# Nanobody changes against mycoredoxin

The target is mycoredoxin from unclassified Caldilineaceae.

Target sequence: MSDQKDSQVVVYSTTWCPDCIMAKKVLDSMKVDYTDINIEQDPDAVETVLSINNGSRSVPTIVFADGSTLTEPSVVVLRNRIEELSLAG

Starting nanobody, numbered sequentially along the chain: QVQLQESGGGLVQAGGSLRLSCAVSGSFSRAIIMGWYRQAPGKQREFVASIVLDRVALYRDSVKGRFTISRDNAKNTVYLQMNSLKPEDTAVYYCNANVNGLDGYYGYGNYWGQGTQVTVSS

Predicted complex (target, then binder):
């Protein structure tokens, strides 16, 4: 039986990933409710990232509650999407 | 070819419950993201809920706490348990699935069902 979590945002990341750290700092600062999924030891998470990114293991990959995604976004792009979707806490 | 077949819609009184099902069949390796959208008359289609590989569920705020999405990967089926139904939940509910292909190719395949009517009477 798989674990199921409820969140407004899902972040796929790895342990040593500066862009992932930056993305999570933005989410933390805006008090967004998110789930962080480390893909390093998780074949299902890798498959999700590959599917979203057409075969690329790009991180961070971020999935939002409206079904849209962002891959390796800039701070500005990420903040704008969070504000657009009213996800700040 | 990939097909989505929805079931479980109907007429129910306010406060009641319905369980929607959507089976994904055809030529694909794995359903990655499965979800539900709805469209009421005169309104745009709106997101209801989705589930990523039975790990993380995402919900529209207005249904959080009342609706529960789940999936059965052995059956390639997504479910939407709808409790405490309100007249404003009346809509055609559409299943959506994002799948990967059979040959180890990663990419997209975004498919929609034909919809199932949910009507909640007051």
């Amino acid at each position: 039986m798989s674990d199921q979590k409820d969140s407004q945002v899902v972040v796929y990341s790895t342990t040593w990933c500066p862009d992932c750290i930056m993305a999570k700092k933005v989410l933390d600062s805006m008090k967004v409710d998110y789930t962080d999924i480390n893909i390093e030891q998780d074949p299902d998470a890798v498959e999700t990232v590959l599917s979203i990114n057409n075969g690329s293991r790009s991180v961070p990959t971020i999935v939002f509650a409206d079904g849209s995604t962002l891959t390796e976004p800039s701070v500005v792009v990420l903040r704008n999407r969070i504000e657009e979707l009213s996800l700040a806490g | 070819q990939v097909q989505l077949q929805e079931s479980g819609g109907g007429l129910v009184q306010a406060g009641g419950s319905l369980r929607l099902s959507c089976a994904v069949s055809g030529s694909f390796s794995r359903a990655i993201i499965m979800g539900w959208y709805r469209q009421a008359p005169g309104k745009q289609r709106e997101f209801v809920a989705s589930i990523v590989l039975d790990r993380v569920a995402l919900y529209r705020d207005s249904v959080k706490g009342r609706f529960t999405i789940s999936r059965d990967n052995a059956k390639n089926t997504v479910y939407l348990q709808m409790n405490s139904l309100k007249p404003e939940d009346t809509a055609v509910y559409y299943c959506n699935a994002n799948v990967n292909g059979l040959d180890g190719y990663y990419g997209y395949g975004n498919y929609w069902g034909q919809g199932t009517q949910v009507t909640v009477s007051s």

All structures and binding effects here are computed predictions, and none has been measured.

## Trial 1: I32R/D54T/V56E

Binder Ile32 in CDR1 touches the target's Glu47, Thr48 and Ser51, while Asp54 and Val56 in CDR2 touch its Ser2 and Val10, respectively. What happens with arginine, threonine and glutamate in their places?

Result: The variant ranks worse than the start, with no reliable placement on the target. Burying new charges may be costly, but the changes cannot be separated.

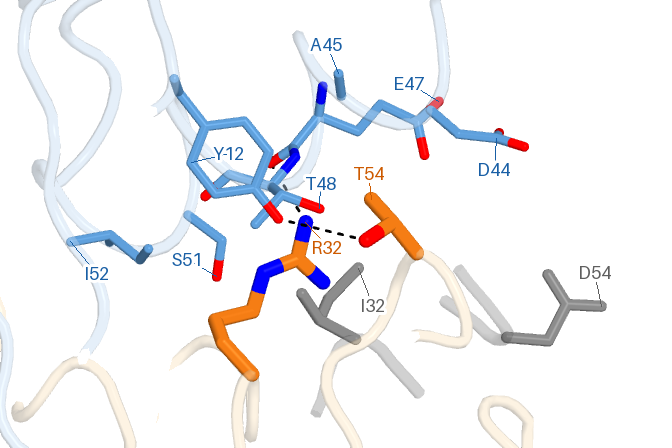
I32R and D54T near target Tyr12, Glu47, Thr48 and Ser51, with old side chains gray, new ones orange and target residues blue. Here and below, any dashes link polar atoms that lie close in one sampled model; the description keeps to bonds found in a majority of the models.

## Trial 2: R30Y

Binder Arg30 in CDR1 forms salt bridges with Asp44 and Glu47 on a target helix. Can tyrosine substitute?

Result: The design ranks worse, and its binding position is uncertain. Neutral tyrosine probably cannot replace the attraction to this acidic patch.

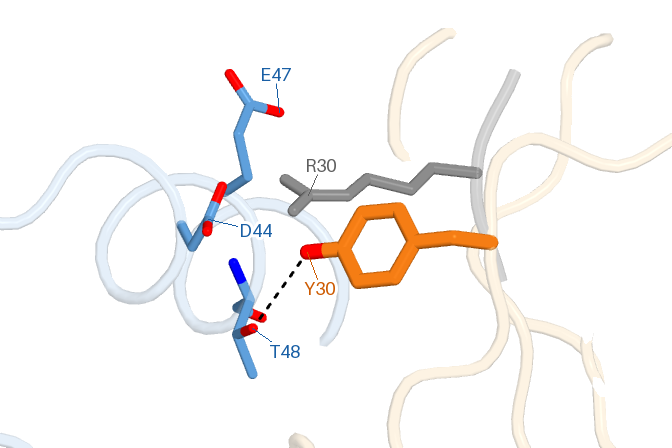
R30Y with target Asp44, Glu47 and Thr48.

## Trial 3: V52L

Binder Val52 in CDR2 rests against the target's Thr48. What does the longer leucine do?

Result: A stronger binder is expected, and it becomes the running best. Leu52 keeps target Thr48 and reaches Tyr12, which also gains a hydrogen bond from binder Asp54. The extra carbon probably fills space between helix and strand, outweighing a lost salt bridge from binder Arg55 to target Asp42.

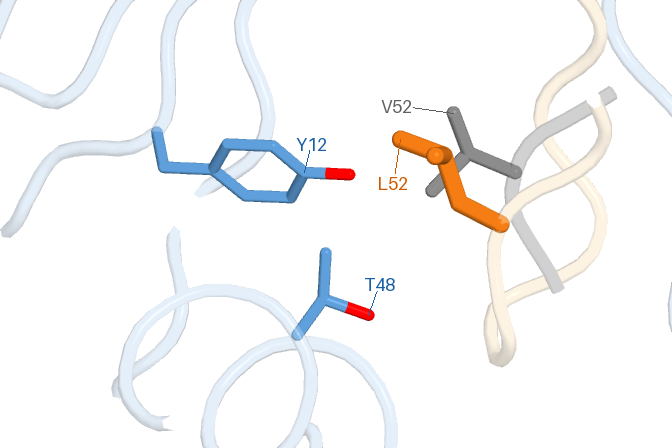
V52L with target Tyr12 and Thr48.

## Trial 4: I32M/N98R

Binder Ile32 touches the target's Glu47 and Ser51, and Asn98 in CDR3 hydrogen-bonds to that serine. How do methionine and arginine compare?

Result: This pair ranks far worse, leaving no dependable model of the complex. Arginine may be too long to reproduce the hydrogen bond, though methionine could also contribute.

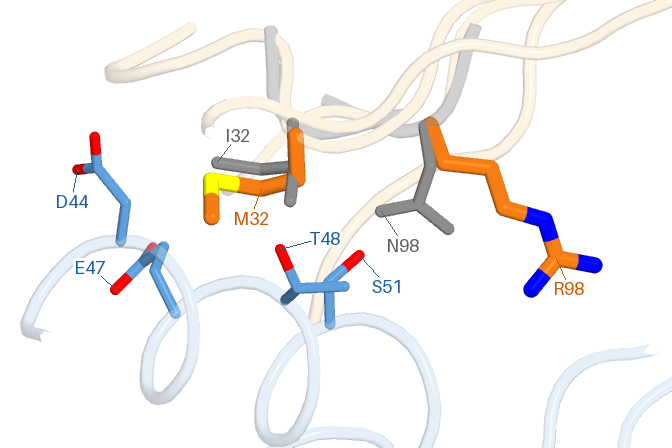
I32M/N98R laid onto the earlier pose, with target Asp44, Glu47, Thr48 and Ser51.

## Trial 5: V56T

Binder Val56 lies against Val10 on a target strand. What follows from threonine, similar in shape but polar?

Result: Binding is predicted to be far weaker. Thr56 still touches target Val10, but binder Leu52 leaves Thr48, and binder Asp54 stops packing against Tyr12 and Asp44. The cost may lie in this rearrangement of CDR2.

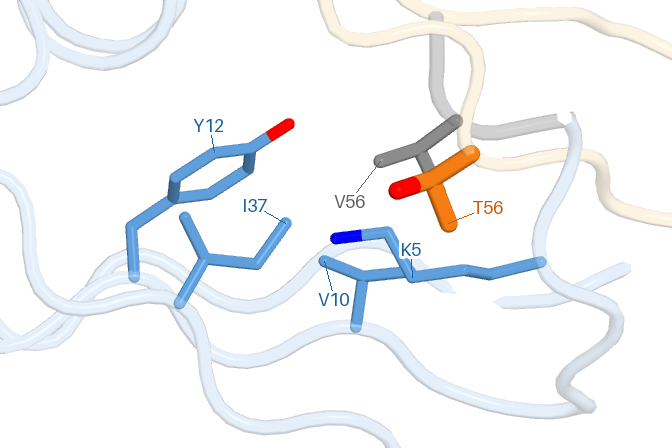
V56T with target Lys5, Val10, Tyr12 and Ile37.

## Trial 6: I33L/A57P/N98D

Binder Ile33 in CDR1 touches target Ile52, and binder Asn98 bonds to Ser51. Ala57 in CDR2 touches the target's Gln4 and makes backbone hydrogen bonds with Lys5 and Ser7. How do leucine at 33, proline at 57 and aspartate at 98 fare?

Result: The variant ranks worse, and the nanobody shifts. Leu33 meets target Gly67, which Asp98 only grazes. Pro57 keeps Gln4 but loses the backbone bonds, plausibly in part because proline lacks an amide hydrogen.

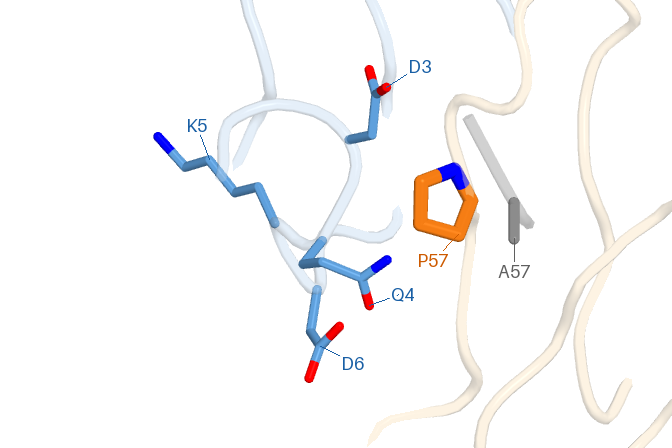
A57P with target Asp3, Gln4, Lys5 and Asp6.

## Trial 7: R30K/I33V/R55T

Binder Arg30 pairs with target Asp44, and Ile33 touches target Ile52. Arg55 in CDR2 contacts the target's Ser2 and bonds to the Lys5 backbone. What do the smaller lysine, valine and threonine do?

Result: Together they rank worse. Lys30 only brushes target Glu47, Val33 has no lasting contact, and Thr55 skims Asp3 and Gln4. Reduced reach may be the shared problem.

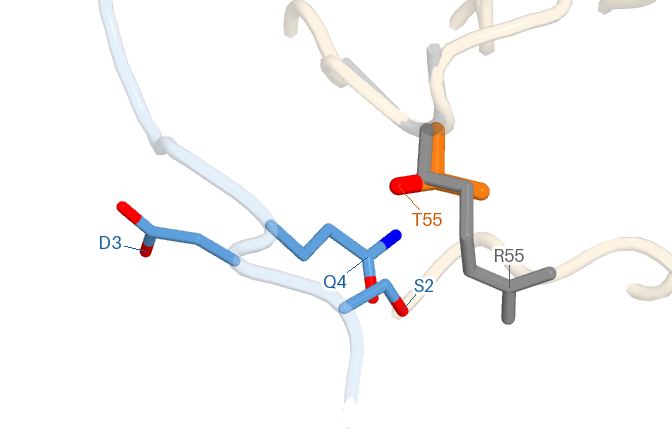
R55T with target Ser2, Asp3 and Gln4.

## Trial 8: I32Y/I33N/Y108S

Binder Ile32 touches the target's Glu47 and Ser51, Ile33 its Ile52, and Tyr108 in CDR3 its Leu50, Ser51 and Asn54. What happens with tyrosine, asparagine and serine, respectively?

Result: The combination ranks better and becomes the running best. Tyr32 covers target Ser51 and Ile52, while Asn33 and Ser108 make little or no contact. Binder framework Tyr37 gains a hydrogen bond to the target's Asp66 backbone, and binder Leu52 reaches Val63, though Arg30 loses Asp44. The new ring may replace packing surrendered at 33 and 108, but this trial isolates no single change.

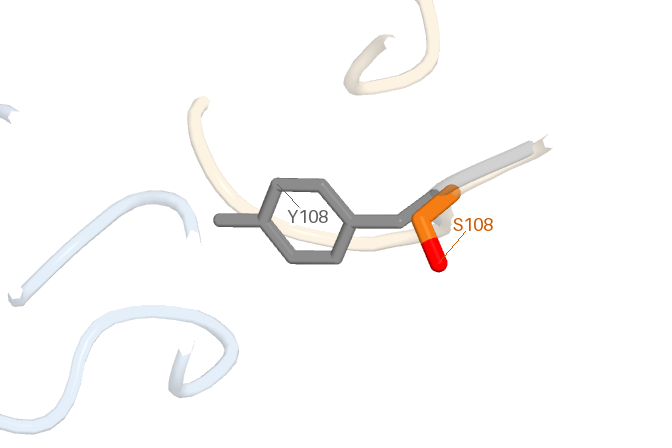
Y108S, with the old binder laid onto the new pose and no target residue close enough to draw.

## Trial 9: L52Y/Y59P

Binder Leu52 nestles among the target's Tyr12, Thr48 and Val63, and Tyr59 in CDR2 touches its Asp6. How does the site take tyrosine at 52 and proline at 59?

Result: A far weaker binder is expected, with no clear docking position. Tyrosine may overfill the space, or proline may distort the binder's backbone.

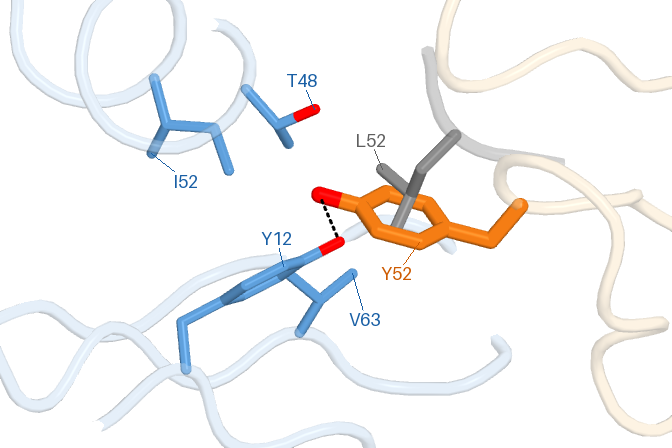
L52Y with target Tyr12, Thr48, Ile52 and Val63.

## Trial 10: R55G/A57T

Binder Arg55 now only grazes target Gln4, and Ala57 lightly touches the stretch from Gln4 to Ser7. Do glycine and threonine make a difference?

Result: The ranking is about the same, and neither change is kept. Gly55 has no steady partner, and Thr57 skims the same stretch, suggesting these side chains contribute little here.

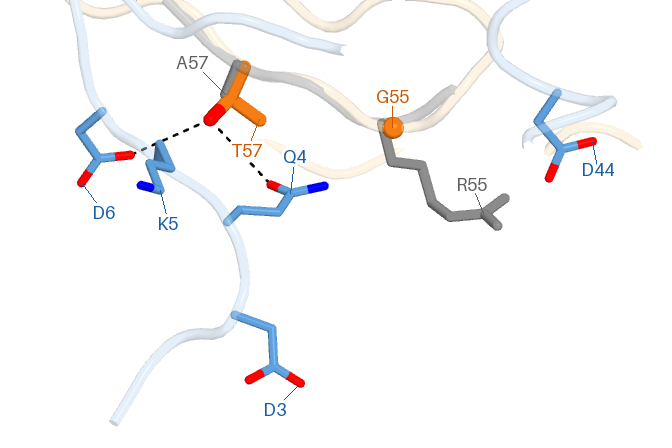
R55G/A57T with target Asp3, Gln4, Lys5, Asp6 and Asp44.

## Trial 11: L53T/V56I

Binder Leu53 in CDR2 leans on target Glu47, and Val56 on Val10 and Ile37. What comes of threonine at 53 and isoleucine at 56?

Result: This design ranks worse. Ile56 keeps the same partners, but Thr53 only brushes target Thr48. Lost packing against the helix is the likelier cause.

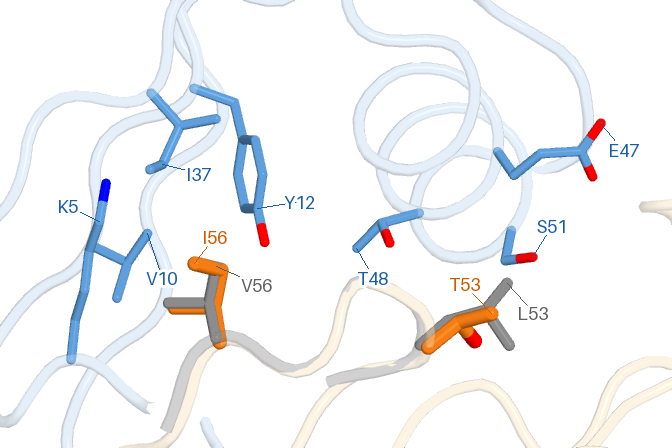
L53T/V56I with target Val10, Ile37, Glu47 and Thr48.

## Trial 12: Y32I/R55G/A57T

Binder Tyr32 covers target Ser51 and Ile52, while Arg55 and Ala57 skim the target's N-terminal loop. What if isoleucine returns at 32, alongside glycine at 55 and threonine at 57?

Result: The variant ranks far worse and cannot be placed reliably. Since R55G/A57T alone is neutral, the drop points to Y32I. Isoleucine probably covers too little of the helix once Ile33 and Tyr108 are gone.

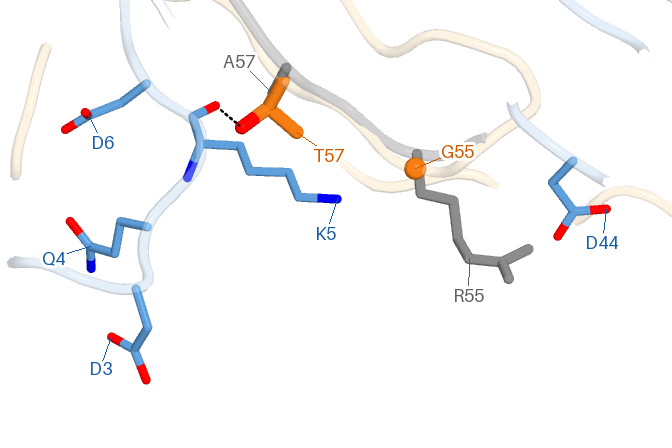
R55G/A57T with target Asp3, Gln4, Lys5, Asp6 and Asp44.

## Trial 13: Y32I/R55L/A57P

The same binder residues face the target's helix and N-terminal loop. Does Y32I behave differently with leucine at 55 and proline at 57?

Result: Predicted binding is again far weaker than for the running best, and the placement is uncertain. This fits a need for the ring at 32, although the other changes may add to the loss.

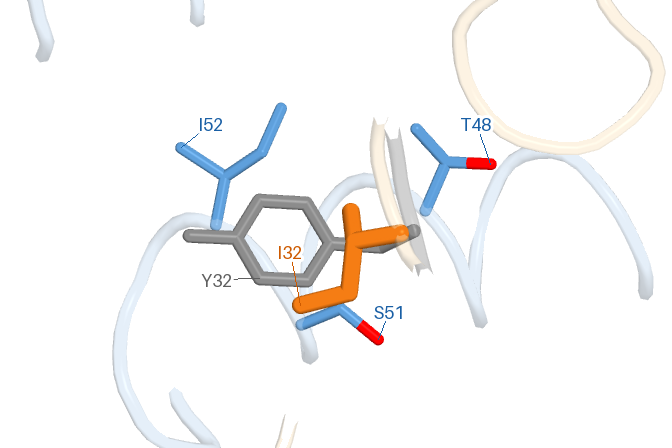
Y32I laid onto the earlier pose, with target Thr48, Ser51 and Ile52.

## Trial 14: L58D/Y106Q

Binder Leu58 in CDR2 sits against the target's Gln8, Val9, Val10, Val63, Phe64 and Ala65. Tyr106 in CDR3 touches target Asn54. How do aspartate and glutamine fare?

Result: They rank far worse. Gln106 hydrogen-bonds to the target's Asn54 backbone, but Asp58 retains only faint contacts, and binder Tyr37 loses its bond to Asp66. A charge probably suits this largely hydrophobic patch poorly.

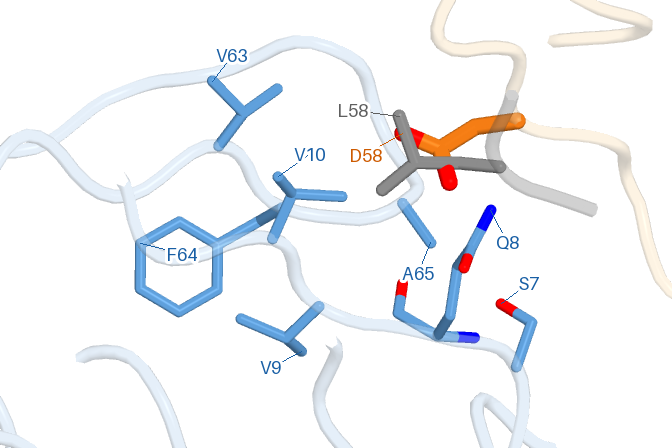
L58D with target Gln8, Val9, Val10, Val63, Phe64 and Ala65.

## Trial 15: V56T/Y59K

Binder Val56 touches target Val10 and Ile37, and Tyr59 rests on Asp6. What do threonine and lysine do together?

Result: The pair is expected to bind more strongly and becomes the running best. Thr56 keeps valine's partners. Lys59 forms a salt bridge with target Asp6, a hydrogen bond with Gln4 and a backbone bond with Ser7, and binder Asp54 adds a hydrogen bond to Thr48. Lysine's charge plausibly drives the gain, but neither change is isolated here, and V56T fared very poorly in an earlier background.

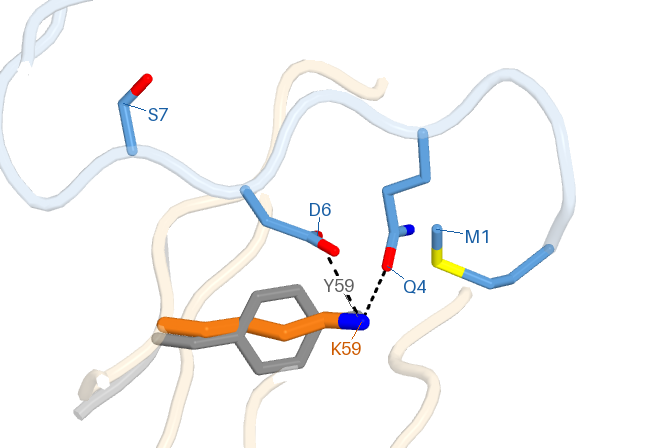
Y59K with target Met1, Gln4, Asp6 and Ser7.

## Trial 16: L53H/Y105L/G107I

Binder Leu53 touches target Glu47. In CDR3, Tyr105 hydrogen-bonds to Glu47 and spreads over the target's Leu50, Ser51, Asn54 and Gly55, while Gly107 grazes Asn54. What happens with histidine, leucine and isoleucine, respectively?

Result: The design ranks worse. His53 only brushes target Thr48, and Leu105 and Ile107 skim Asn54. Binder Tyr106 picks up Glu47 and Leu50, apparently too little to offset the lost packing.

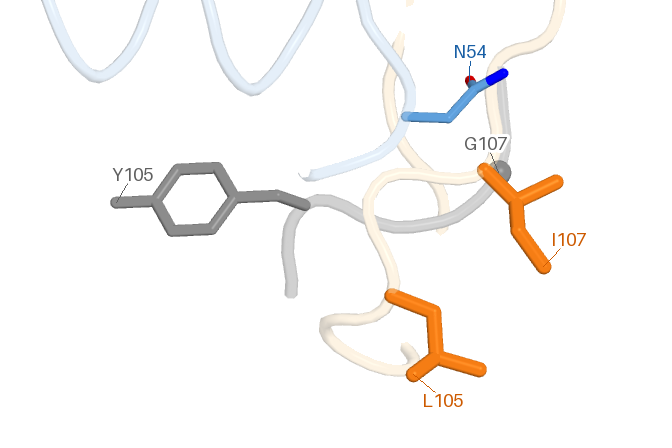
Y105L/G107I near target Asn54, with the old binder laid onto the new pose.

## The final design

The best design comes from trial 15 and carries I32Y/I33N/V52L/V56T/Y59K/Y108S. It ranks far better than the start, and its interface is predicted with confidence.

Final sequence: QVQLQESGGGLVQAGGSLRLSCAVSGSFSRAYNMGWYRQAPGKQREFVASILLDRTALKRDSVKGRFTISRDNAKNTVYLQMNSLKPEDTAVYYCNANVNGLDGYYGSGNYWGQGTQVTVSS

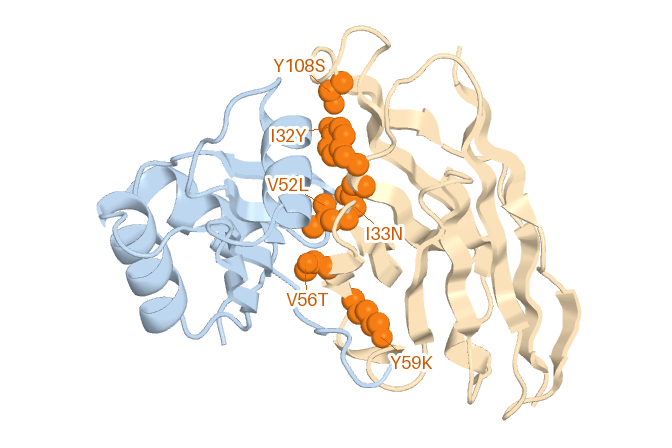
The final complex, with the target pale blue, the binder pale orange and side chains that differ from the start as orange spheres.

## What this target wants

Along the target's helix, the predictions favor binder Arg30 and Leu53 against Glu47, aromatic rings at 32 and 105, and a small polar residue, Asn100, bonding to Ser51. Between helix and strands, they favor leucine at binder position 52, with Asp54 hydrogen-bonding to target Tyr12 and Thr48.

The target's strands suit hydrophobic Leu58 and a compact, branched residue at binder position 56, where threonine's value depends on context. Binder Lys59 complements target Asp6, while positions 55 and 57 appear more tolerant.

The predictions argue against removing Arg30's charge or shrinking Tyr32 in the improved design. With less certainty, because these changes come in combinations, they also disfavor a ring at 52, a charge at 58, prolines at 57 or 59, and replacing Leu53 or Tyr105.